# Mutating a nanobody against an Actinomycetes stress-response A/B barrel domain-containing protein

Target: MFRHVVMFTWTEAATEDQKTEVATRLRELPAVIGELRDYVVGADAGINEGNYDFAVVADFDSPEDYLVYRDHPTHRAVIAEFIAPIVASRAAVQYAF

Starting nanobody, numbered sequentially: DVQLVESGGGLVQPGGSLRLSCAASGFTFSDSVMGWFRQAPGKEREFIGGINSFSDSTYYAVSVKGRFTISRDNSKNTLYLQMNSLRPEDTAVYYCAAENRETDDFVNFFGYWGQGTLVTVSS

The two are predicted to dock like this:
Amino acid sequence: MFRHVVMFTWTEAATEDQKTEVATRLRELPAVIGELRDYVVGADAGINEGNYDFAVVADFDSPEDYLVYRDHPTHRAVIAEFIAPIVASRAAVQYAF
Amino acid sequence: DVQLVESGGGLVQPGGSLRLSCAASGFTFSDSVMGWFRQAPGKEREFIGGINSFSDSTYYAVSVKGRFTISRDNSKNTLYLQMNSLRPEDTAVYYCAAENRETDDFVNFFGYWGQGTLVTVSS
């Protein structure tokens, strides 16, 4: 199994509707990207200061299947339309398990 | 080498129209998500809208929705921005941008940029 973990923060100008739209559109991806074996997204709970604002955890059979997801037109469209306009920073890690 | 060259900027009166063009080279234009940005003096660069690869699907910032239209001509490797009902607050340098497909960095999703073309909306 191969796991892709990404977190990001939103710009100050980001609205709650924009943030909610990101989660909605990302959760639609498993229906069109068969390589996603497990796909969980969510906003930070707000318990601790200093956390990132949002996380994506995506599981695949292989790194090759991750590349299909990375390059998938529907995934790229969600990034371009909903995420890129409001994202401030990003951190990621990927590992086999 | 990726190149993006904007043209069509100029001075226009409020309520007027302009069409911007962006000539692209050095990459497979039809495979790339393209976008328009603008930067007014003393302000941060603002995303205006974009167009997806292989489709007519477009999306717009609230500030320009209903007034601006994005289109592309894959046979000419050219992106367009039609700007109607222009207002003084639309005064900015307008930038064409292309997806950077060599990275998975959402912050730098649009990694290739033109030089910009100035649009001034003034009576």

All structures and binding changes here are computed predictions, not experimental observations.

## p.Phe109Leu

Problem: Would you keep p.Phe109Leu or drop it?

Solution: Drop it; predicted binding falls below the starting design's. In the binder's CDR3, Phe109 rests against target Ile79 and Ala80. The leucine variant cannot be placed reliably, suggesting that this helical patch needs the larger ring.

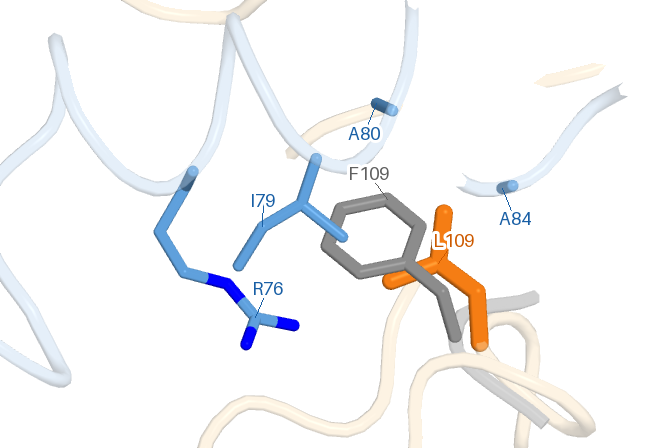
Position 109 in p.Phe109Leu, old side chain gray and new orange, with target Arg76, Ile79, Ala80 and Ala84 in blue. Throughout, dashed lines are the polar contacts of just the one model drawn; the description keeps to bonds found in a majority of the models.

## p.Arg101Lys

Problem: How is p.Arg101Lys expected to compare with the starting design?

Solution: Likely comparable, so it is not adopted. CDR3's Arg101 leans on target Arg76 despite their shared charge, whereas lysine only grazes it. Arg76 trades a backbone hydrogen bond with binder Asp31 for bonds with Asn100 and Thr103, which may compensate.

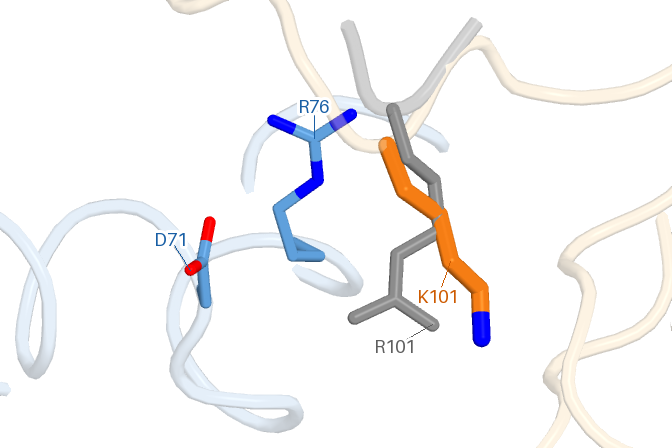
The p.Arg101Lys site with target Asp71 and Arg76.

## p.Glu102Asp

Problem: A colleague thinks p.Glu102Asp weakens binding. Is that true?

Solution: No, predicted binding is far stronger, making this the best design so far. CDR3's Glu102 has no lasting target contact; aspartate brushes target Arg70, and binder Phe109 gains target Ala84. The shorter side chain may help the loop settle, but these contacts hardly explain so large a gain.

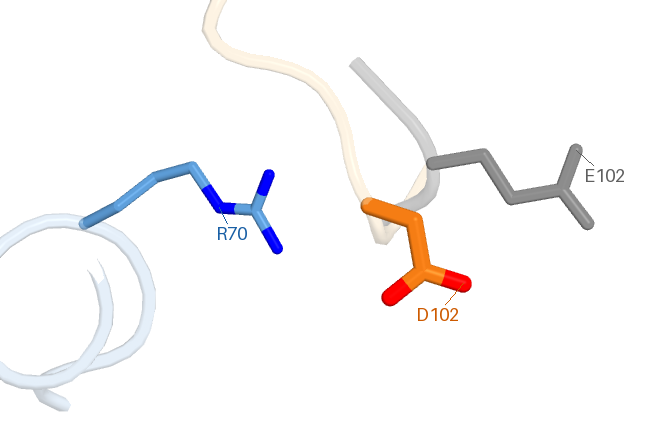
The p.Glu102Asp site with target Arg70.

## p.Arg101Gly

Problem: Does p.Arg101Gly bind less well than the best design so far?

Solution: Yes, far less well in the prediction. Glycine removes the CDR3 side chain lying against target Arg76, and no dependable binding geometry emerges. Since lysine is tolerated, the loop may need a long side chain or less flexibility here.

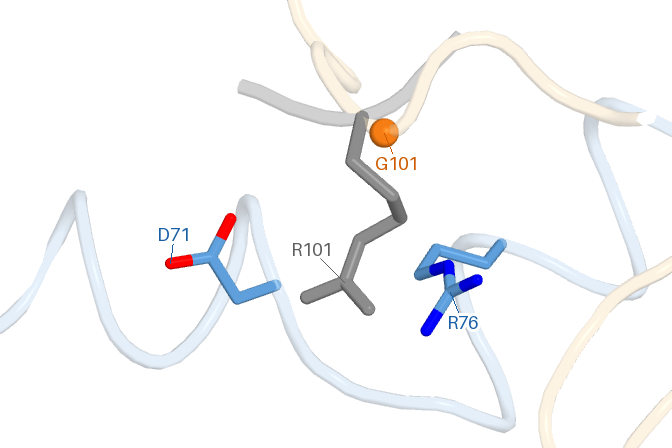
The p.Arg101Gly site with target Asp71 and Arg76.

## p.Asp104Glu

Problem: Would you keep or drop p.Asp104Glu?

Solution: Drop it; modelled binding suffers. CDR3's Asp104 hydrogen-bonds to target Tyr66 and forms a salt bridge with target Arg90. Glutamate loses both, although it keeps a backbone bond to Arg90 and reaches target His4. The charge is unchanged, so extra length probably misplaces it.

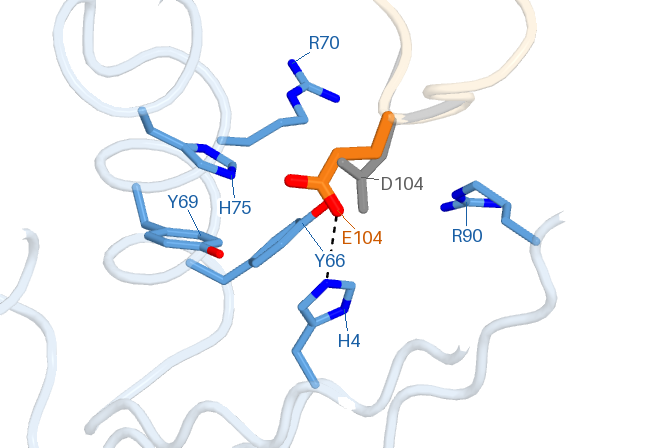
The p.Asp104Glu site with target His4, Tyr66, Arg70 and Arg90.

## p.Ser53Met + p.Tyr59Phe + p.Glu99Asp + p.Asp105Asn

Problem: What is expected of these mutations together?

Solution: Likely weaker binding than the best design so far. In CDR2, Met53 replaces a hydrogen bond to target Arg76 with packing against it and Pro73, while Phe59 retains tyrosine's contacts. In CDR3, Asp99 preserves the salt bridge to target Arg76, and Asn105 loses a faint touch on target Arg90. Binder Asp31 and Arg101 also loosen their hold on Arg76, which may matter, but no single mutation can be blamed.

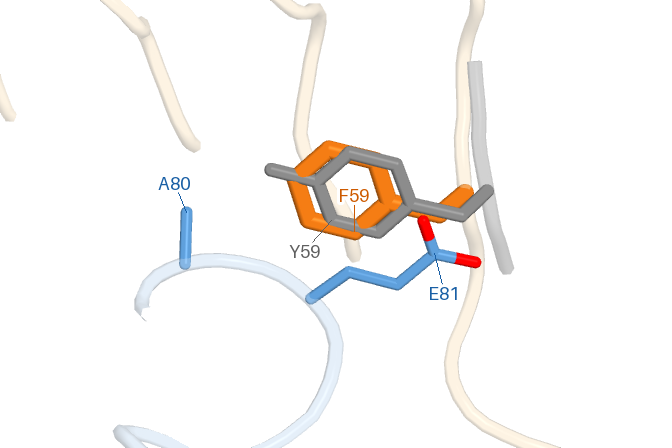
The p.Tyr59Phe site with target Ala80 and Glu81.

## p.Phe109Leu with Asp102 in place

Problem: Is p.Phe109Leu, as a colleague suspects, weaker than the best design so far?

Solution: Yes, predicted binding is far weaker. Binder Phe109 now spans target Ile79, Ala80 and Ala84, and leucine again leaves the complex uncertain. Being hydrophobic is apparently not enough.

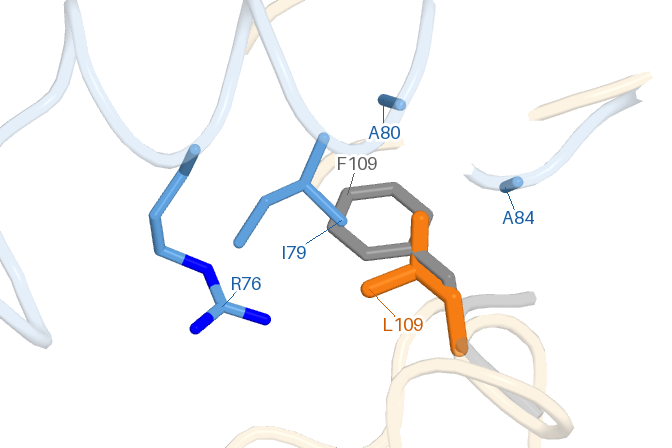
The p.Phe109Leu site with target Ile79, Ala80 and Ala84.

## p.Val107Tyr

Problem: Does p.Val107Tyr bind less well than the best design so far?

Solution: Yes, by a wide predicted margin. CDR3's Val107 nestles against target Val87 and Ser89. Tyrosine may be too bulky there, though the variant yields no trustworthy structure to confirm this.

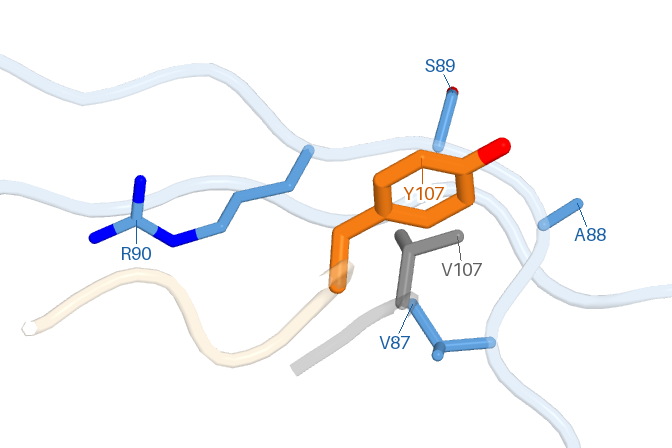
The p.Val107Tyr site with target Val87, Ala88, Ser89 and Arg90.

## p.Asn52Glu + p.Thr103Tyr + p.Asp105Lys + p.Phe109Tyr

Problem: Would you keep this combination or drop it?

Solution: Drop it; computed binding falls sharply. Beforehand, CDR2's Asn52 meets target Ala77, CDR3's Thr103 and Asp105 skim target Arg70 and Arg90, and Phe109 covers the nonpolar patch. Lysine near arginine, or a hydroxyl on that patch, could be costly, but the variant's placement is uncertain and the causes are inseparable.

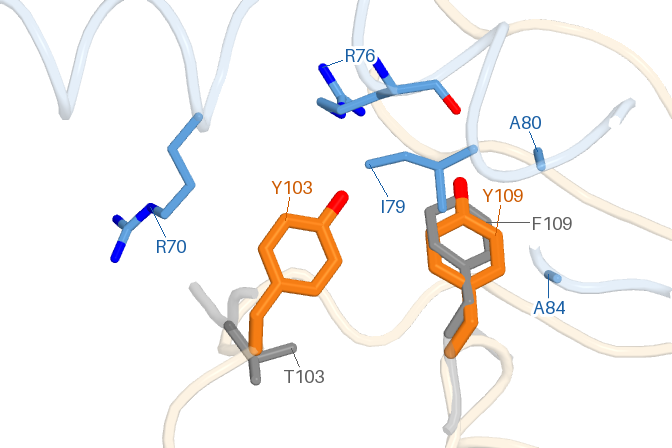
The p.Phe109Tyr and p.Thr103Tyr sites, overlaid on the earlier design's pose, with target Arg70, Ile79, Ala80 and Ala84.

## p.Asp104Ser

Problem: How should p.Asp104Ser compare with the best design so far?

Solution: Binding is predicted to be greatly impaired. In CDR3, serine still hydrogen-bonds to target Arg90, but loses the salt bridge and the contacts with target Tyr66 and Arg70. Alongside the glutamate result, this suggests that both charge and reach matter.

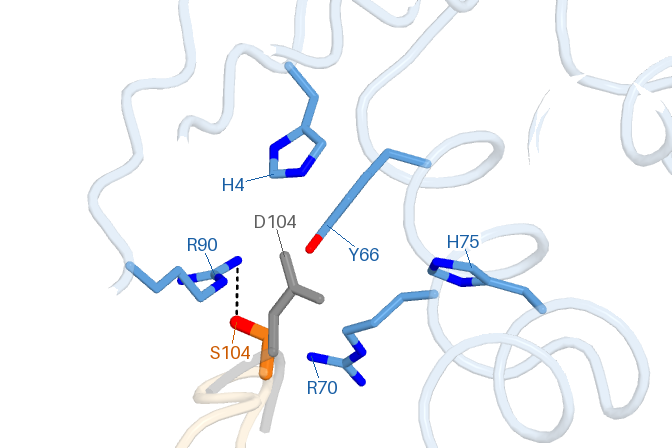
The p.Asp104Ser site with target Tyr66, Arg70 and Arg90.

## p.Val33Ile

Problem: A colleague expects poorer binding from p.Val33Ile. Do you agree?

Solution: No, modelled binding improves, and the mutation is carried forward. CDR1's Val33 scarcely reaches target Arg76 and Ala80, while isoleucine sits against both, its extra carbon plausibly filling a gap. Binder Phe106 and Val107 also gain packing with target Val6 and Arg90, respectively.

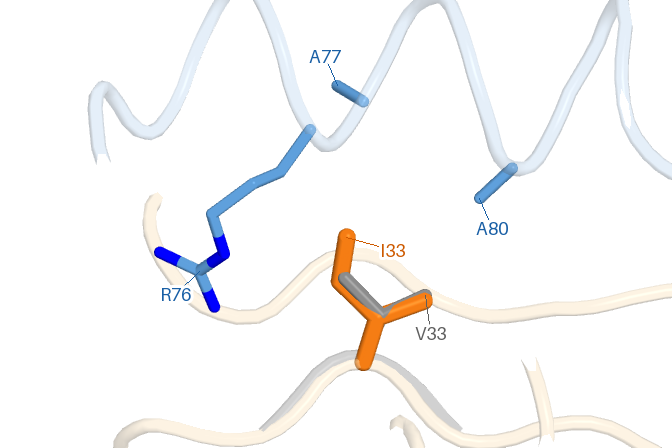
The p.Val33Ile site with target Arg76, Ala77 and Ala80.

## p.Phe54Gly

Problem: Does p.Phe54Gly bind less well than the best design so far?

Solution: No, about as well in the prediction, and it is not adopted. CDR2 loses its ring contact with target Pro73, and binder Phe106 leaves target Val6. Neither contact seems essential.

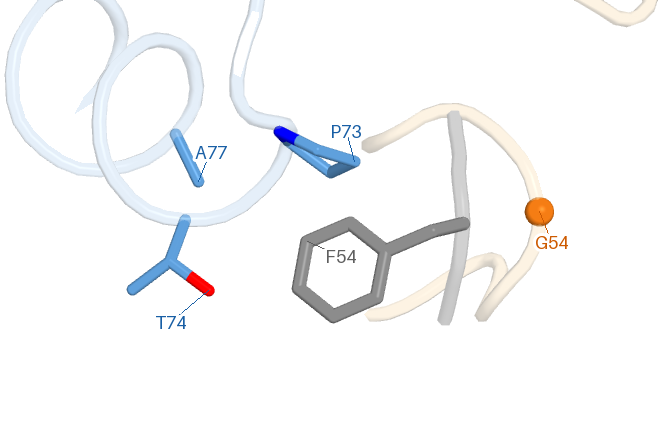
The p.Phe54Gly site with target Pro73, Thr74 and Ala77.

## p.Tyr59Ala

Problem: Should p.Tyr59Ala stay or go?

Solution: It goes; predicted binding weakens. CDR2's Tyr59 lies across target Ala80 and Glu81, but alanine reaches only Glu81. Binder Phe110 gains target Ala80 and Ala84, apparently too little to offset the missing ring and reduced packing by binder Phe106 and Val107.

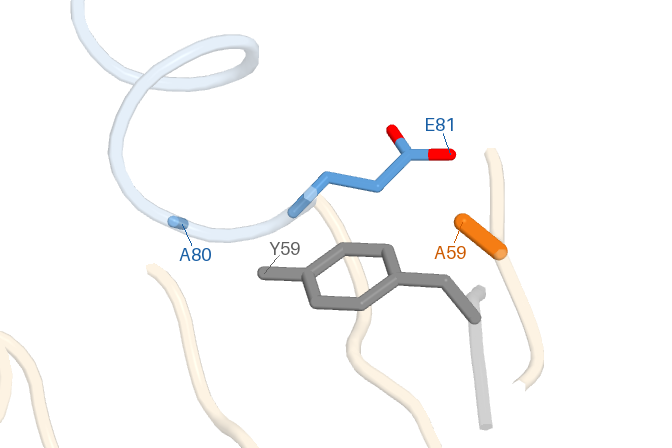
The p.Tyr59Ala site with target Ala80 and Glu81.

## p.Phe54Val

Problem: What binding outcome is expected for p.Phe54Val?

Solution: Likely comparable, so the best design so far stands. Valine maintains CDR2's contact with target Pro73, while framework Phe47 loses target Pro85. As with glycine, the ring at position 54 looks dispensable.

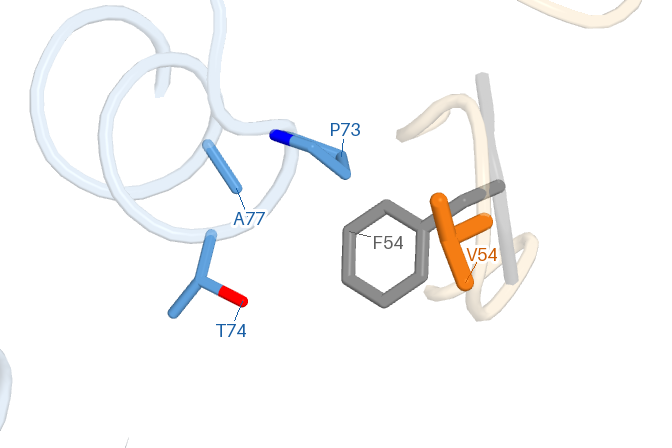
The p.Phe54Val site with target Pro73, Thr74 and Ala77.

## p.Phe54Gln + p.Arg101Glu + p.Asp104Gln + p.Asp105Tyr

Problem: Does this variant bind more poorly, as a colleague believes?

Solution: Yes, predicted binding is much poorer, with no reliable bound arrangement. The mutations alter binder residues facing target Pro73, Arg76 and Arg90. Neutral Gln104 cannot reproduce aspartate's salt bridge to Arg90, a plausible cause that this combination cannot isolate.

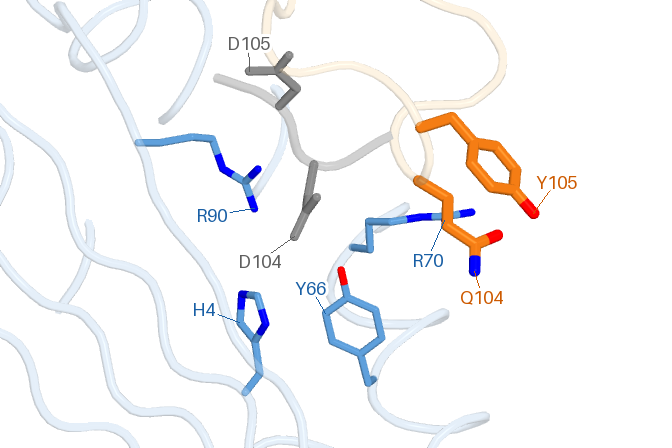
The p.Asp104Gln and p.Asp105Tyr sites, overlaid on the earlier design's pose, with target Tyr66, Arg70 and Arg90.

## p.Phe54Gly + p.Asp56Gly + p.Arg101Lys + p.Phe106Val

Problem: Does this combination bind less well than the best design so far?

Solution: No, it is predicted to bind better, and all four mutations are kept. Neither CDR2 glycine steadily touches the target. In CDR3, Val106 gives up target Val6 but retains Phe8, Ile79, Ile83 and Val87. Lys101 eases away from target Arg76, which swaps hydrogen bonds with binder Asp31 and Ser53 for the backbones of Asn100 and Thr103. Reduced repulsion may help, but p.Arg101Lys and p.Phe54Gly are each neutral alone in earlier designs, so credit belongs to the set.

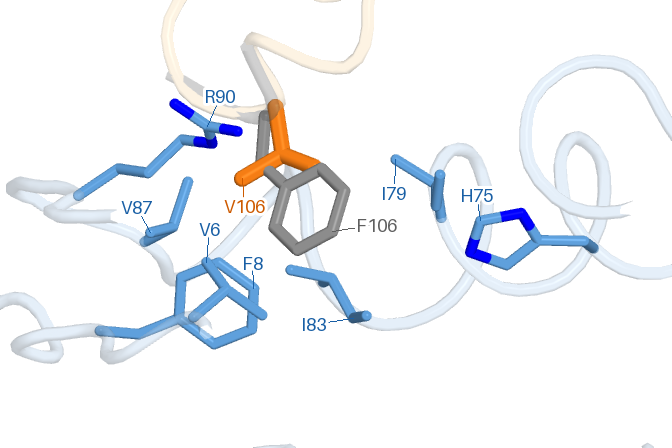
The p.Phe106Val site with target Val6, Phe8, Ile79, Ile83 and Val87.

## p.Asp102Ser

Problem: Would you keep or drop p.Asp102Ser?

Solution: Drop it; computed binding declines. CDR3's Asp102 makes a backbone hydrogen bond to target Arg70, despite the like charge of nearby target Asp71. Serine holds no stable contact, and binder Phe109 loses target Ala84, again suggesting that aspartate shapes the loop.

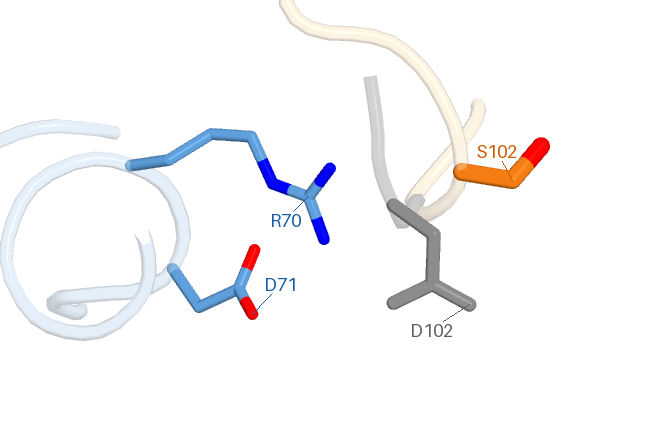
The p.Asp102Ser site with target Arg70 and Asp71.

## p.Tyr59Arg

Problem: How is p.Tyr59Arg expected to fare against the best design so far?

Solution: Likely far worse. In CDR2, arginine gains a salt bridge to target Glu81 but abandons Ala80, while binder Asp102 and Phe109 lose target Arg70 and Ala84, respectively. As with alanine, losing the ring's packing seems costly, even with a new charge pair.

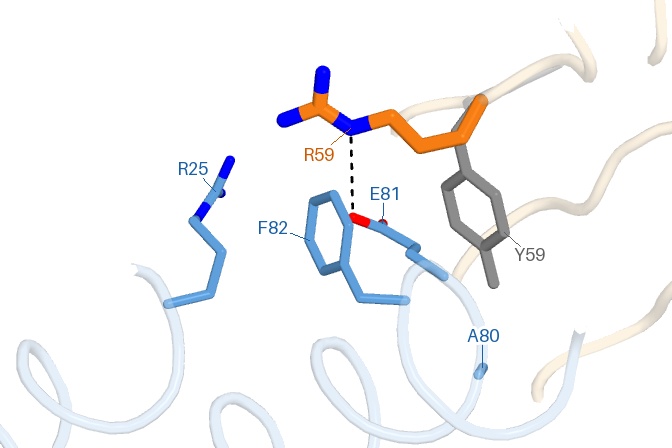
The p.Tyr59Arg site with target Ala80 and Glu81.

## The design with p.Val33Ile + p.Phe54Gly + p.Asp56Gly + p.Arg101Lys + p.Glu102Asp + p.Phe106Val

The best design overall has a confidently modelled interface and is predicted to bind far better than the start.

Final sequence: DVQLVESGGGLVQPGGSLRLSCAASGFTFSDSIMGWFRQAPGKEREFIGGINSGSGSTYYAVSVKGRFTISRDNSKNTLYLQMNSLRPEDTAVYYCAAENKDTDDVVNFFGYWGQGTLVTVSS

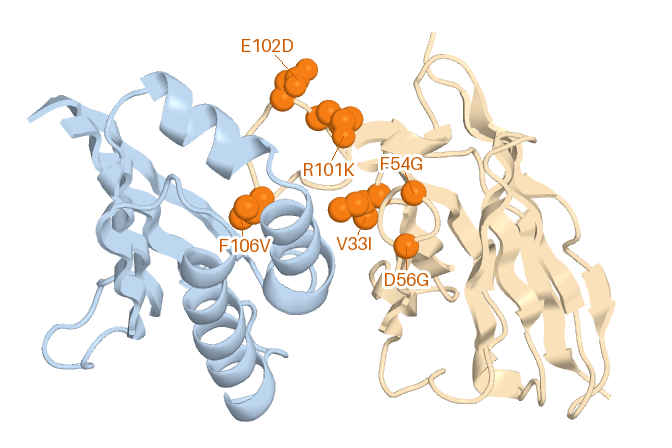
The final complex, target pale blue and binder pale orange, with mutated side chains as orange spheres.

## What this target wants

The predictions favor a binder whose CDR3 covers the target's nonpolar surface with well-sized side chains: Phe109 on target Ile79, Ala80 and Ala84, a hydrophobic residue at 106 against target Phe8 and Ile83, and compact Val107 beside target Val87. Binder Ile33 and the ring of Tyr59 extend this packing around target Ala80.

They also favor short acids: Asp104 pairing with target Arg90 and Tyr66, and Asp102 beside target Arg70. Target Arg76 is held by binder Glu99 and the CDR3 backbone. Binder position 101 accepts lysine or arginine, and position 54 tolerates smaller residues.

The changes they disfavor in the binder are leucine at 109, tyrosine at 107, glycine at 101, a longer or neutral residue at 102 or 104, and giving up the ring at 59, even for a salt bridge.